# Fitting a nanobody to a bacterial histidine kinase

A binder must repay the cost of stripping water from polar groups while fitting closely against nonpolar ones. Our site, on a histidine kinase sequence from Tetragenococcus halophilus, poses both problems: a strand carrying hydrophobic side chains lies between polar loops and a helix. All structures here are modeled, so read every effect on binding as a prediction.

Target sequence: MAKRLEILVVCGNGAVTSTVVLNKIKDALQKEGIQAKITQKRVAEGAQALESKKFDLAVSTAGQNFAQDSDVPVLNGVPFLTGVGQESVISQIVELAND

Starting nanobody: EVQLVESGGGLVQAGDSLRLSCTASGRRRGMLAMAWFRQAPGKEREFVSVIQLHDGRTDYADSVRGRFSISADSAKNTVYLQMNSLKPEDTAVYYCAVSKSGFWDTAREESEYNHWGQGTQVTVSS

Folding the sequences together gives this model.
Amino acid sequence: MAKRLEILVVCGNGAVTSTVVLNKIKDALQKEGIQAKITQKRVAEGAQALESKKFDLAVSTAGQNFAQDSDVPVLNGVPFLTGVGQESVISQIVELAND
Amino acid sequence: EVQLVESGGGLVQAGDSLRLSCTASGRRRGMLAMAWFRQAPGKEREFVSVIQLHDGRTDYADSVRGRFSISADSAKNTVYLQMNSLKPEDTAVYYCAVSKSGFWDTAREESEYNHWGQGTQVTVSS
Repeated sequence: MAKRLEILVVCGNGAVTSTVVLNKIKDALQKEGIQAKITQKRVAEGAQALESKKFDLAVSTAGQNFAQDSDVPVLNGVPFLTGVGQESVISQIVELAND
Repeated sequence: EVQLVESGGGLVQAGDSLRLSCTASGRRRGMLAMAWFRQAPGKEREFVSVIQLHDGRTDYADSVRGRFSISADSAKNTVYLQMNSLKPEDTAVYYCAVSKSGFWDTAREESEYNHWGQGTQVTVSS
């Protein structure tokens, strides 16, 4: 059984884009039977979020620079917004869940 | 922290082949892509090849495309660079690097790589 994931979602341009990414991840992981707690933040808050709590991974539409001082893997969230390639990102999340 | 150890370098003749290995130890969650860079004497370090570990997607610098092949053995946390048809221009220290980022469109950029090996010398004589 896969562990419960702590996921940080980071977007630079507003709550709507991070909500879309969050909801798509939530739906996909529910279909996979994976329990996850998803925290959403703006990119300006991302580094502080990583310092205040341990996360298994981050998904970002705003690059990975906010996480440069952390060991947390950062996945590209843009595919969830464009609809192209999101299945690959979900597969990577599932693999991280089973590690 | 991830530690990277390169091996397989050496002195060869033009036209020869070599296979470089890079073995990673430490947390595998911080390893989303692995790449080779090289630095010739008096030159800046340049991109050679990259593999995305999740799906095996690869890219190559134009100067090595068709001659070099990157592959990974995830069970051994090892990436390989098969170098065929070596030229004197391939003489360099070859560095392995790892990225915790899944951003493919910047995978050629040196700044995307968090951890670097010490390098292995490849010398190709004419």

Numbering is sequential along each chain, with no antibody scheme. Substituted residues belong to the binder, and the partners they touch belong to the target. Each variant is compared with the baseline, the best design so far.

## R29S + G30H

In CDR1, R29 forms a salt bridge with target D56 and hydrogen-bonds to the L96 backbone, near the like charge of K3. G30 has no stable partner.

The predicted outcome is essentially no change, so the baseline stands. S29 meets L96 and hydrogen-bonds to D99, while H30 meets P73 and bonds to the D71 backbone. These contacts may offset the lost salt bridge.

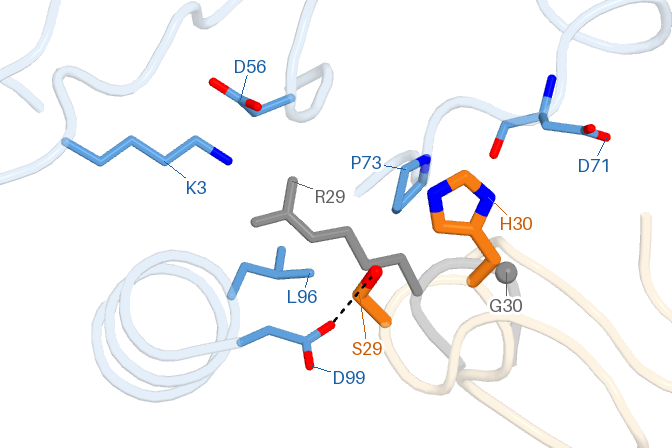
R29S + G30H near target D56, D71, L96 and D99, with old side chains gray, new ones orange and target residues blue. In every panel, a dashed line is a polar contact in that particular model; only those that persist from model to model count as bonds in the text.

## L32M + H54M + S101K

L32 (CDR1) grazes target P73, V74 and L75. H54 (CDR2) lies against S91 and Q92 and hydrogen-bonds to E95, while S101 (CDR3) touches Q64.

The computed verdict is worse binding. No reliable pose emerges. Methionine cannot reproduce histidine's hydrogen bond, but any of the three substitutions could be responsible.

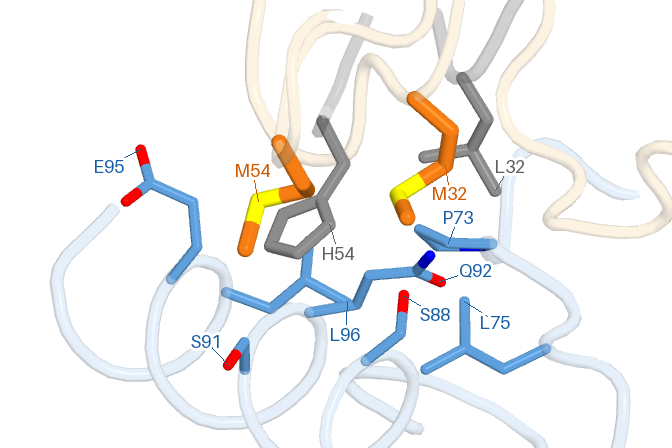
H54M and L32M near target P73, L75, Q92 and E95.

## E112T

E112, in CDR3, only brushes target Q64.

Once E112T is made, the modeled interaction strengthens, giving a new baseline. T112 is equally peripheral, but binder S101 gains a hydrogen bond to Q64. Removing a charge may help the loop settle.

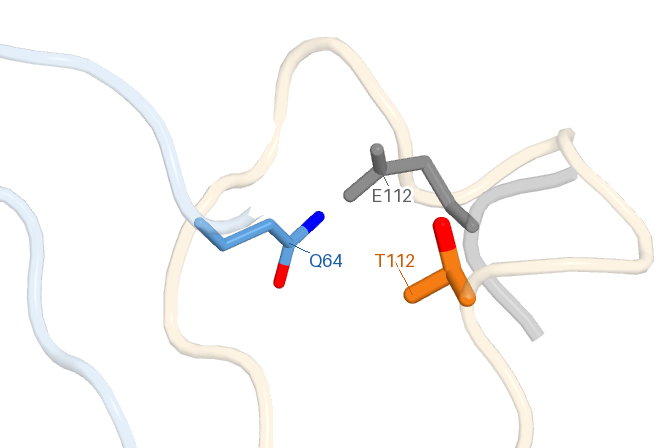
E112T beside target Q64.

## H54G + S101Y + F103K

H54 now hydrogen-bonds to target S91, and S101 to Q64. F103, in CDR3, nestles among S60, G63, Q64, V74, L75 and N76.

Predicted affinity falls far below the baseline. The model cannot place the binder confidently. Burying lysine at a phenylalanine site is probably costly, although the other substitutions also remove hydrogen-bonding side chains.

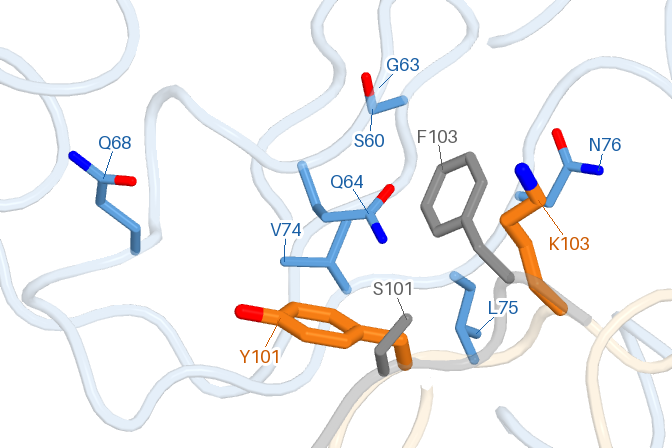
F103K and S101Y near target Q64, V74, L75 and N76.

## G102E

G102, in CDR3, makes a backbone-to-backbone hydrogen bond with target V74.

Against the baseline, G102E sharply lowers predicted affinity. No dependable pose remains. A carboxylate beside the hydrophobic strand would probably shed water without compensation.

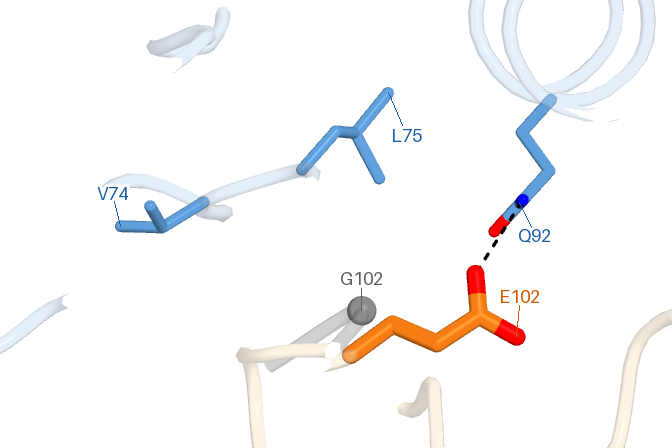
G102E near target V74, L75 and Q92.

## F103Y

The F103 ring lies between target G63 and Q64 and the strand from V74 to N76.

F103Y greatly weakens modeled binding. The pose becomes uncertain, suggesting that the site has no room or partner for an added hydroxyl.

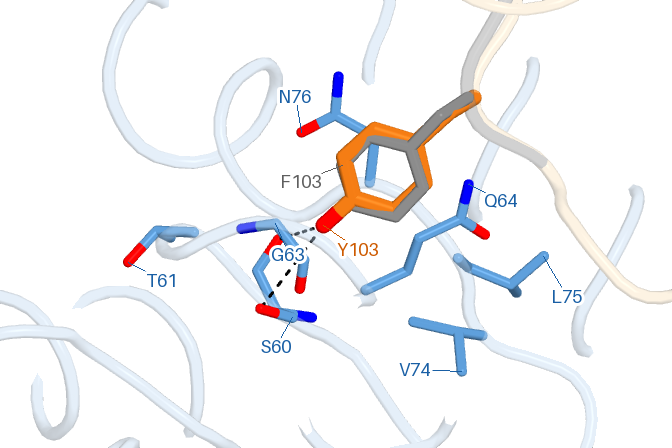
F103Y among target S60, T61, G63 and V74.

## F103M

Flexible methionine replaces the same ring, which touches target V74 and L75.

The expected outcome is a large loss. With no convincing pose, we can only infer that hydrophobicity cannot replace a flat, rigid shape.

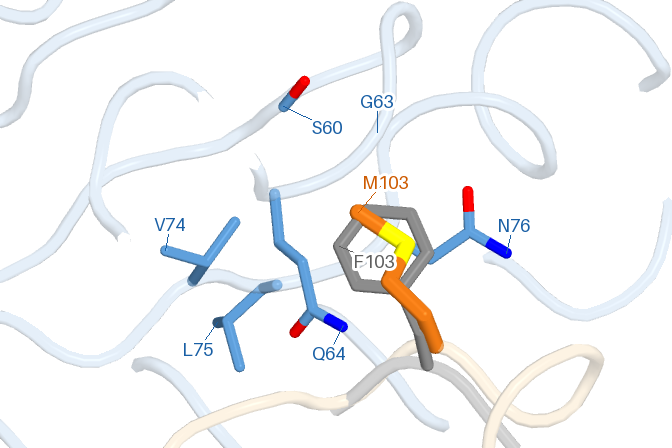
F103M near target G63, V74 and L75.

## F103L

Branched leucine replaces F103, whose contacts extend from target S60 to N76.

The predicted verdict is much worse binding. Docking is again unresolved, perhaps because leucine fills the space poorly.

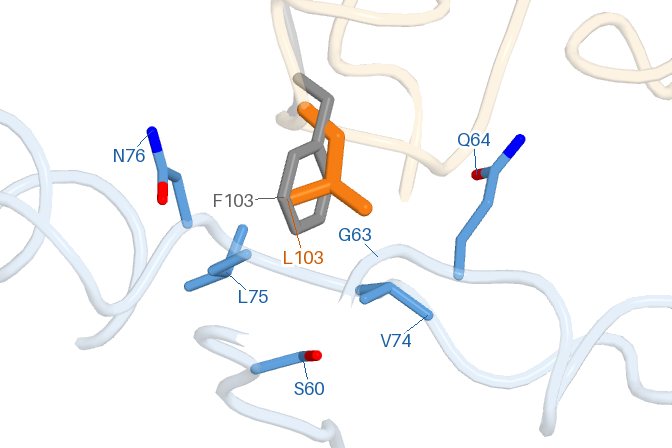
F103L near target S60, V74 and N76.

## T106V + S111R

In CDR3, T106 hydrogen-bonds to target Q64, and S111 has no lasting contact.

With both made, the computed interaction strengthens, and this variant becomes the baseline. R111 reaches out to hydrogen-bond with N65 and Q68, while V106 and binder S101 make no such bond to Q64. Arginine's reach may outweigh those losses, but neither substitution is tested alone.

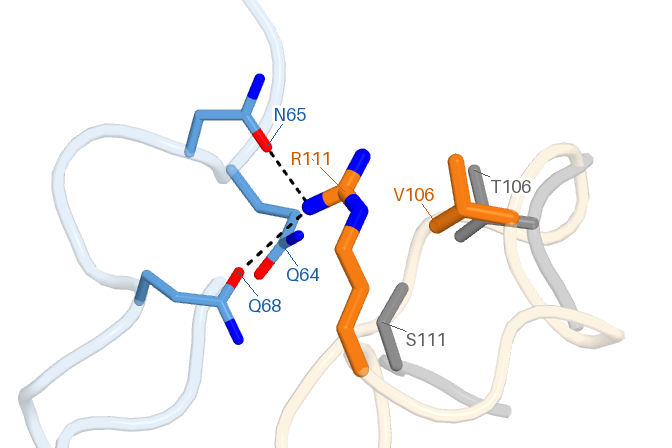
T106V + S111R near target Q64, N65 and Q68.

## G102L

G102 still holds target V74 through its backbone.

Predicted affinity drops below the baseline. L102 loses that hydrogen bond and only skims Q64 and V74, although binder S101 regains its bond to Q64. In this setting, the added bulk seems to displace the backbone.

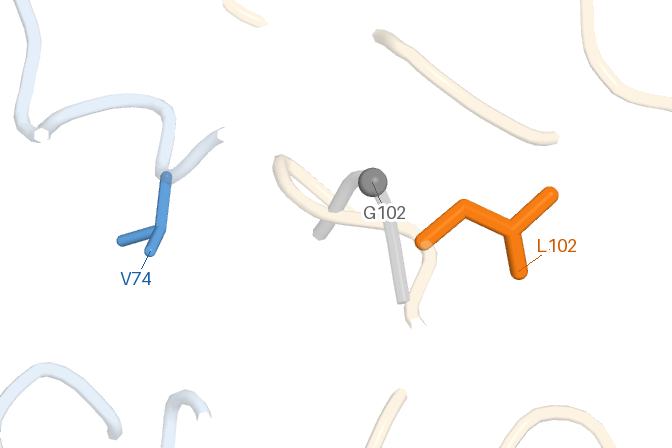
G102L beside target V74.

## R29E + S101H + H115V

R29 bonds to the target's L96 backbone and touches D99. S101 rests against Q64, and H115 (CDR3) brushes D71.

Relative to the baseline, the combination greatly lowers computed affinity. No trustworthy pose is found. Glutamate near D56 and D99 could be repelled, but its effect cannot be separated from the others.

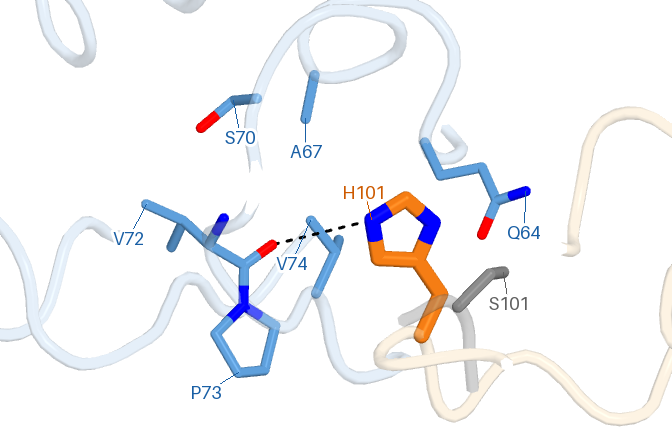
S101H near target Q64, A67, S70 and V74.

## M31R

M31, in CDR1, has no regular contact with the target.

M31R improves predicted binding and is carried forward. R31 has no steady partner either, and binder R29 and K100 lose some packing. The contacts do not explain the gain.

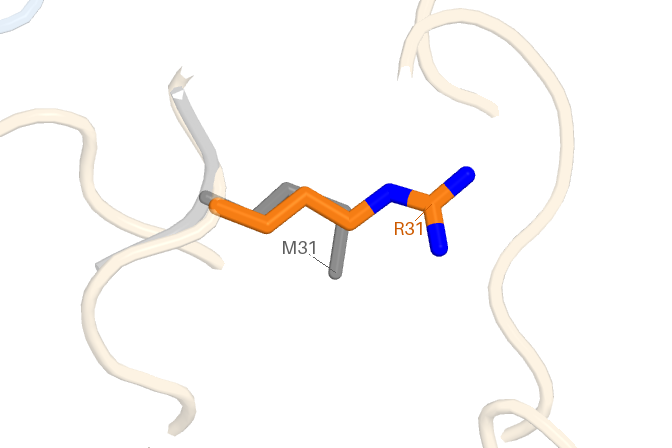
M31R, with no target residue close enough to draw.

## S101L

S101 now sits lightly against target Q64 and V74.

The modeled outcome is a loss. L101 presses closer to both, but binder H54 exchanges its bond to E95 for one to S88, and F103 leaves S60. A larger side chain may gain local packing while shifting its neighbors.

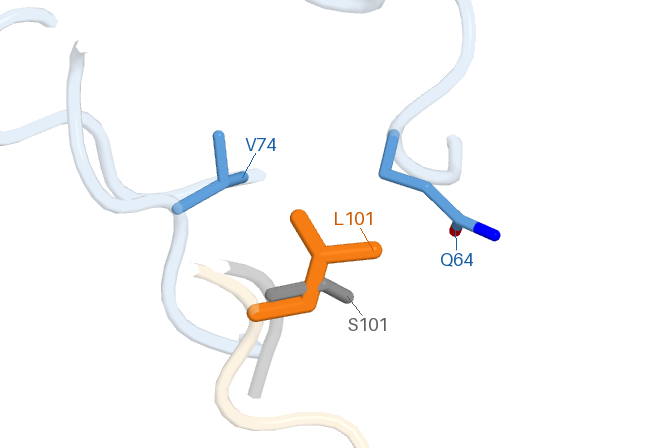
S101L beside target Q64 and V74.

## A33L + G102L + T112I

A33 (CDR1) makes no stable contact, G102 bonds to the target's V74 backbone, and T112 grazes Q64.

The predicted verdict is better binding, and all three enter the baseline. L102 now keeps the backbone bond and lies against L75 and Q92, while binder K100 gains contacts with S70, D71 and V72. L33 and I112 add no direct contacts. Since G102L alone was unfavorable, its companions or the earlier M31R may help the loop accommodate leucine.

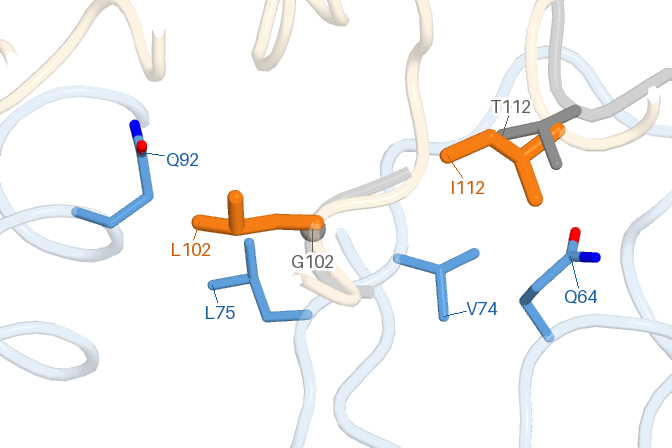
G102L and T112I near target Q64, V74, L75 and Q92.

## F103W

F103 touches target G63, Q64, V74, L75 and N76.

Once F103W is made, the computed interaction is severely undermined. Yet W103 keeps every partner and adds S60. The contacts do not explain the loss, though the larger ring may fit under strain.

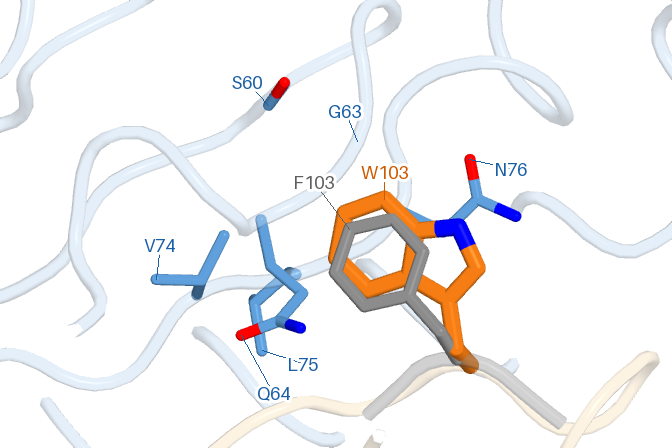
F103W among target S60, G63, V74 and N76.

## L32I

L32 loosely borders target P73, V74, L75, Q92 and L96.

Predicted affinity stays about level, and the baseline is kept. I32 settles against Q92, and binder Q52 and H54 gain hydrogen bonds to that helix. This edge position appears to tolerate either isomer.

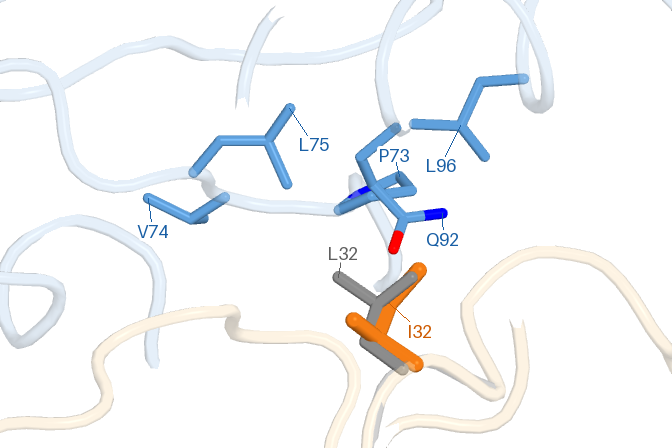
L32I near target P73, L75, Q92 and L96.

## R29M

R29 forms a salt bridge and a hydrogen bond with target D56 and lies against P73.

Compared with the baseline, R29M steeply lowers expected affinity. The model yields no secure pose. Methionine offers neither arginine's charge nor the hydrogen bonding that serine supplied alongside H30, so this position probably needs a suitable polar group.

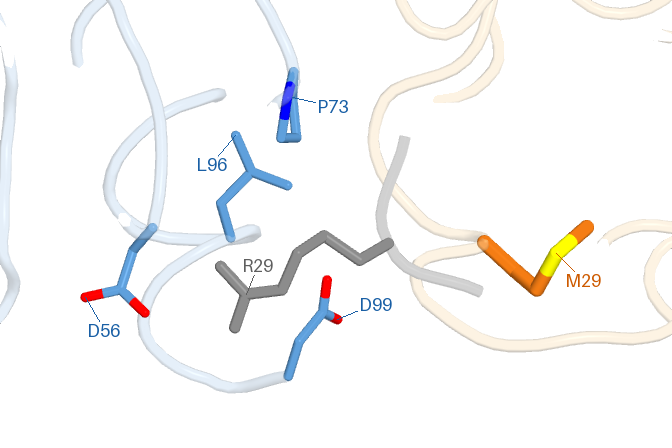
R29M, laid onto the earlier design's pose, near target D56, P73 and L96.

## E109L + R111S

In CDR3, E109 has no steady partner, and R111 now only brushes target Q64 and N65.

E109L + R111S has little effect on predicted binding and is not retained. Neither new residue holds the target. R111's earlier hydrogen bonds have already faded, so there may be little to lose.

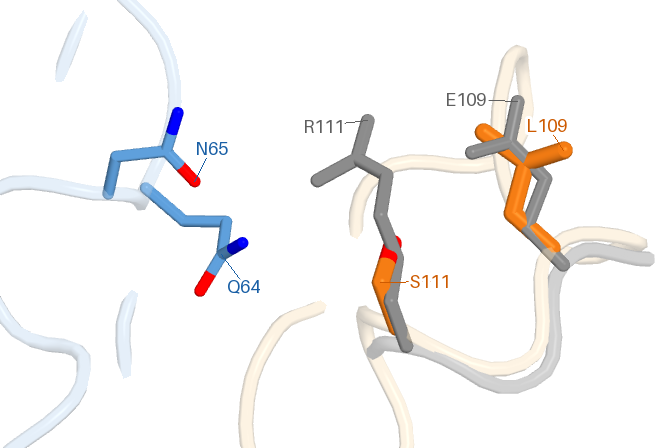
E109L + R111S near target Q64 and N65.

## The resulting design

The best design carries M31R + A33L + G102L + T106V + S111R + E112I. It is predicted to bind far better than the start, with a confidently modeled interface.

Final sequence: EVQLVESGGGLVQAGDSLRLSCTASGRRRGRLLMAWFRQAPGKEREFVSVIQLHDGRTDYADSVRGRFSISADSAKNTVYLQMNSLKPEDTAVYYCAVSKSLFWDVAREERIYNHWGQGTQVTVSS

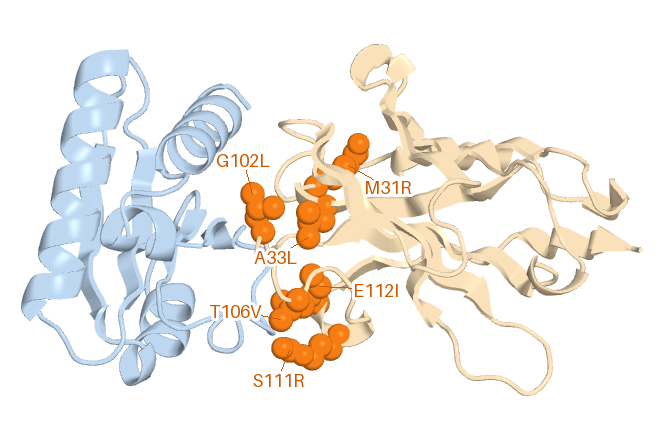
The final complex, with the target pale blue, the binder pale orange and side chains that differ from the start as orange spheres.

## What this target wants

The predictions favor a CDR3 that pairs with the target's V74 backbone through binder K100 and position 102. K100 also bonds to the backbone of the neighboring loop, although it is never varied. Position 103 favors phenylalanine over every alternative tried, whether aromatic, aliphatic or charged. Position 101 appears best kept small. At 102, leucine suits a setting that preserves the backbone bond, while glutamate is strongly disfavored.

Around this core, the models favor polar anchors: binder R29 at target D56, R27 at D71, and H54 at S91 and E95. R27 is never varied, and H54 only in combinations. Avoid methionine at 29, buried charge beside the strand, and extra bulk that shifts the loop, since more contacts need not mean better predicted binding.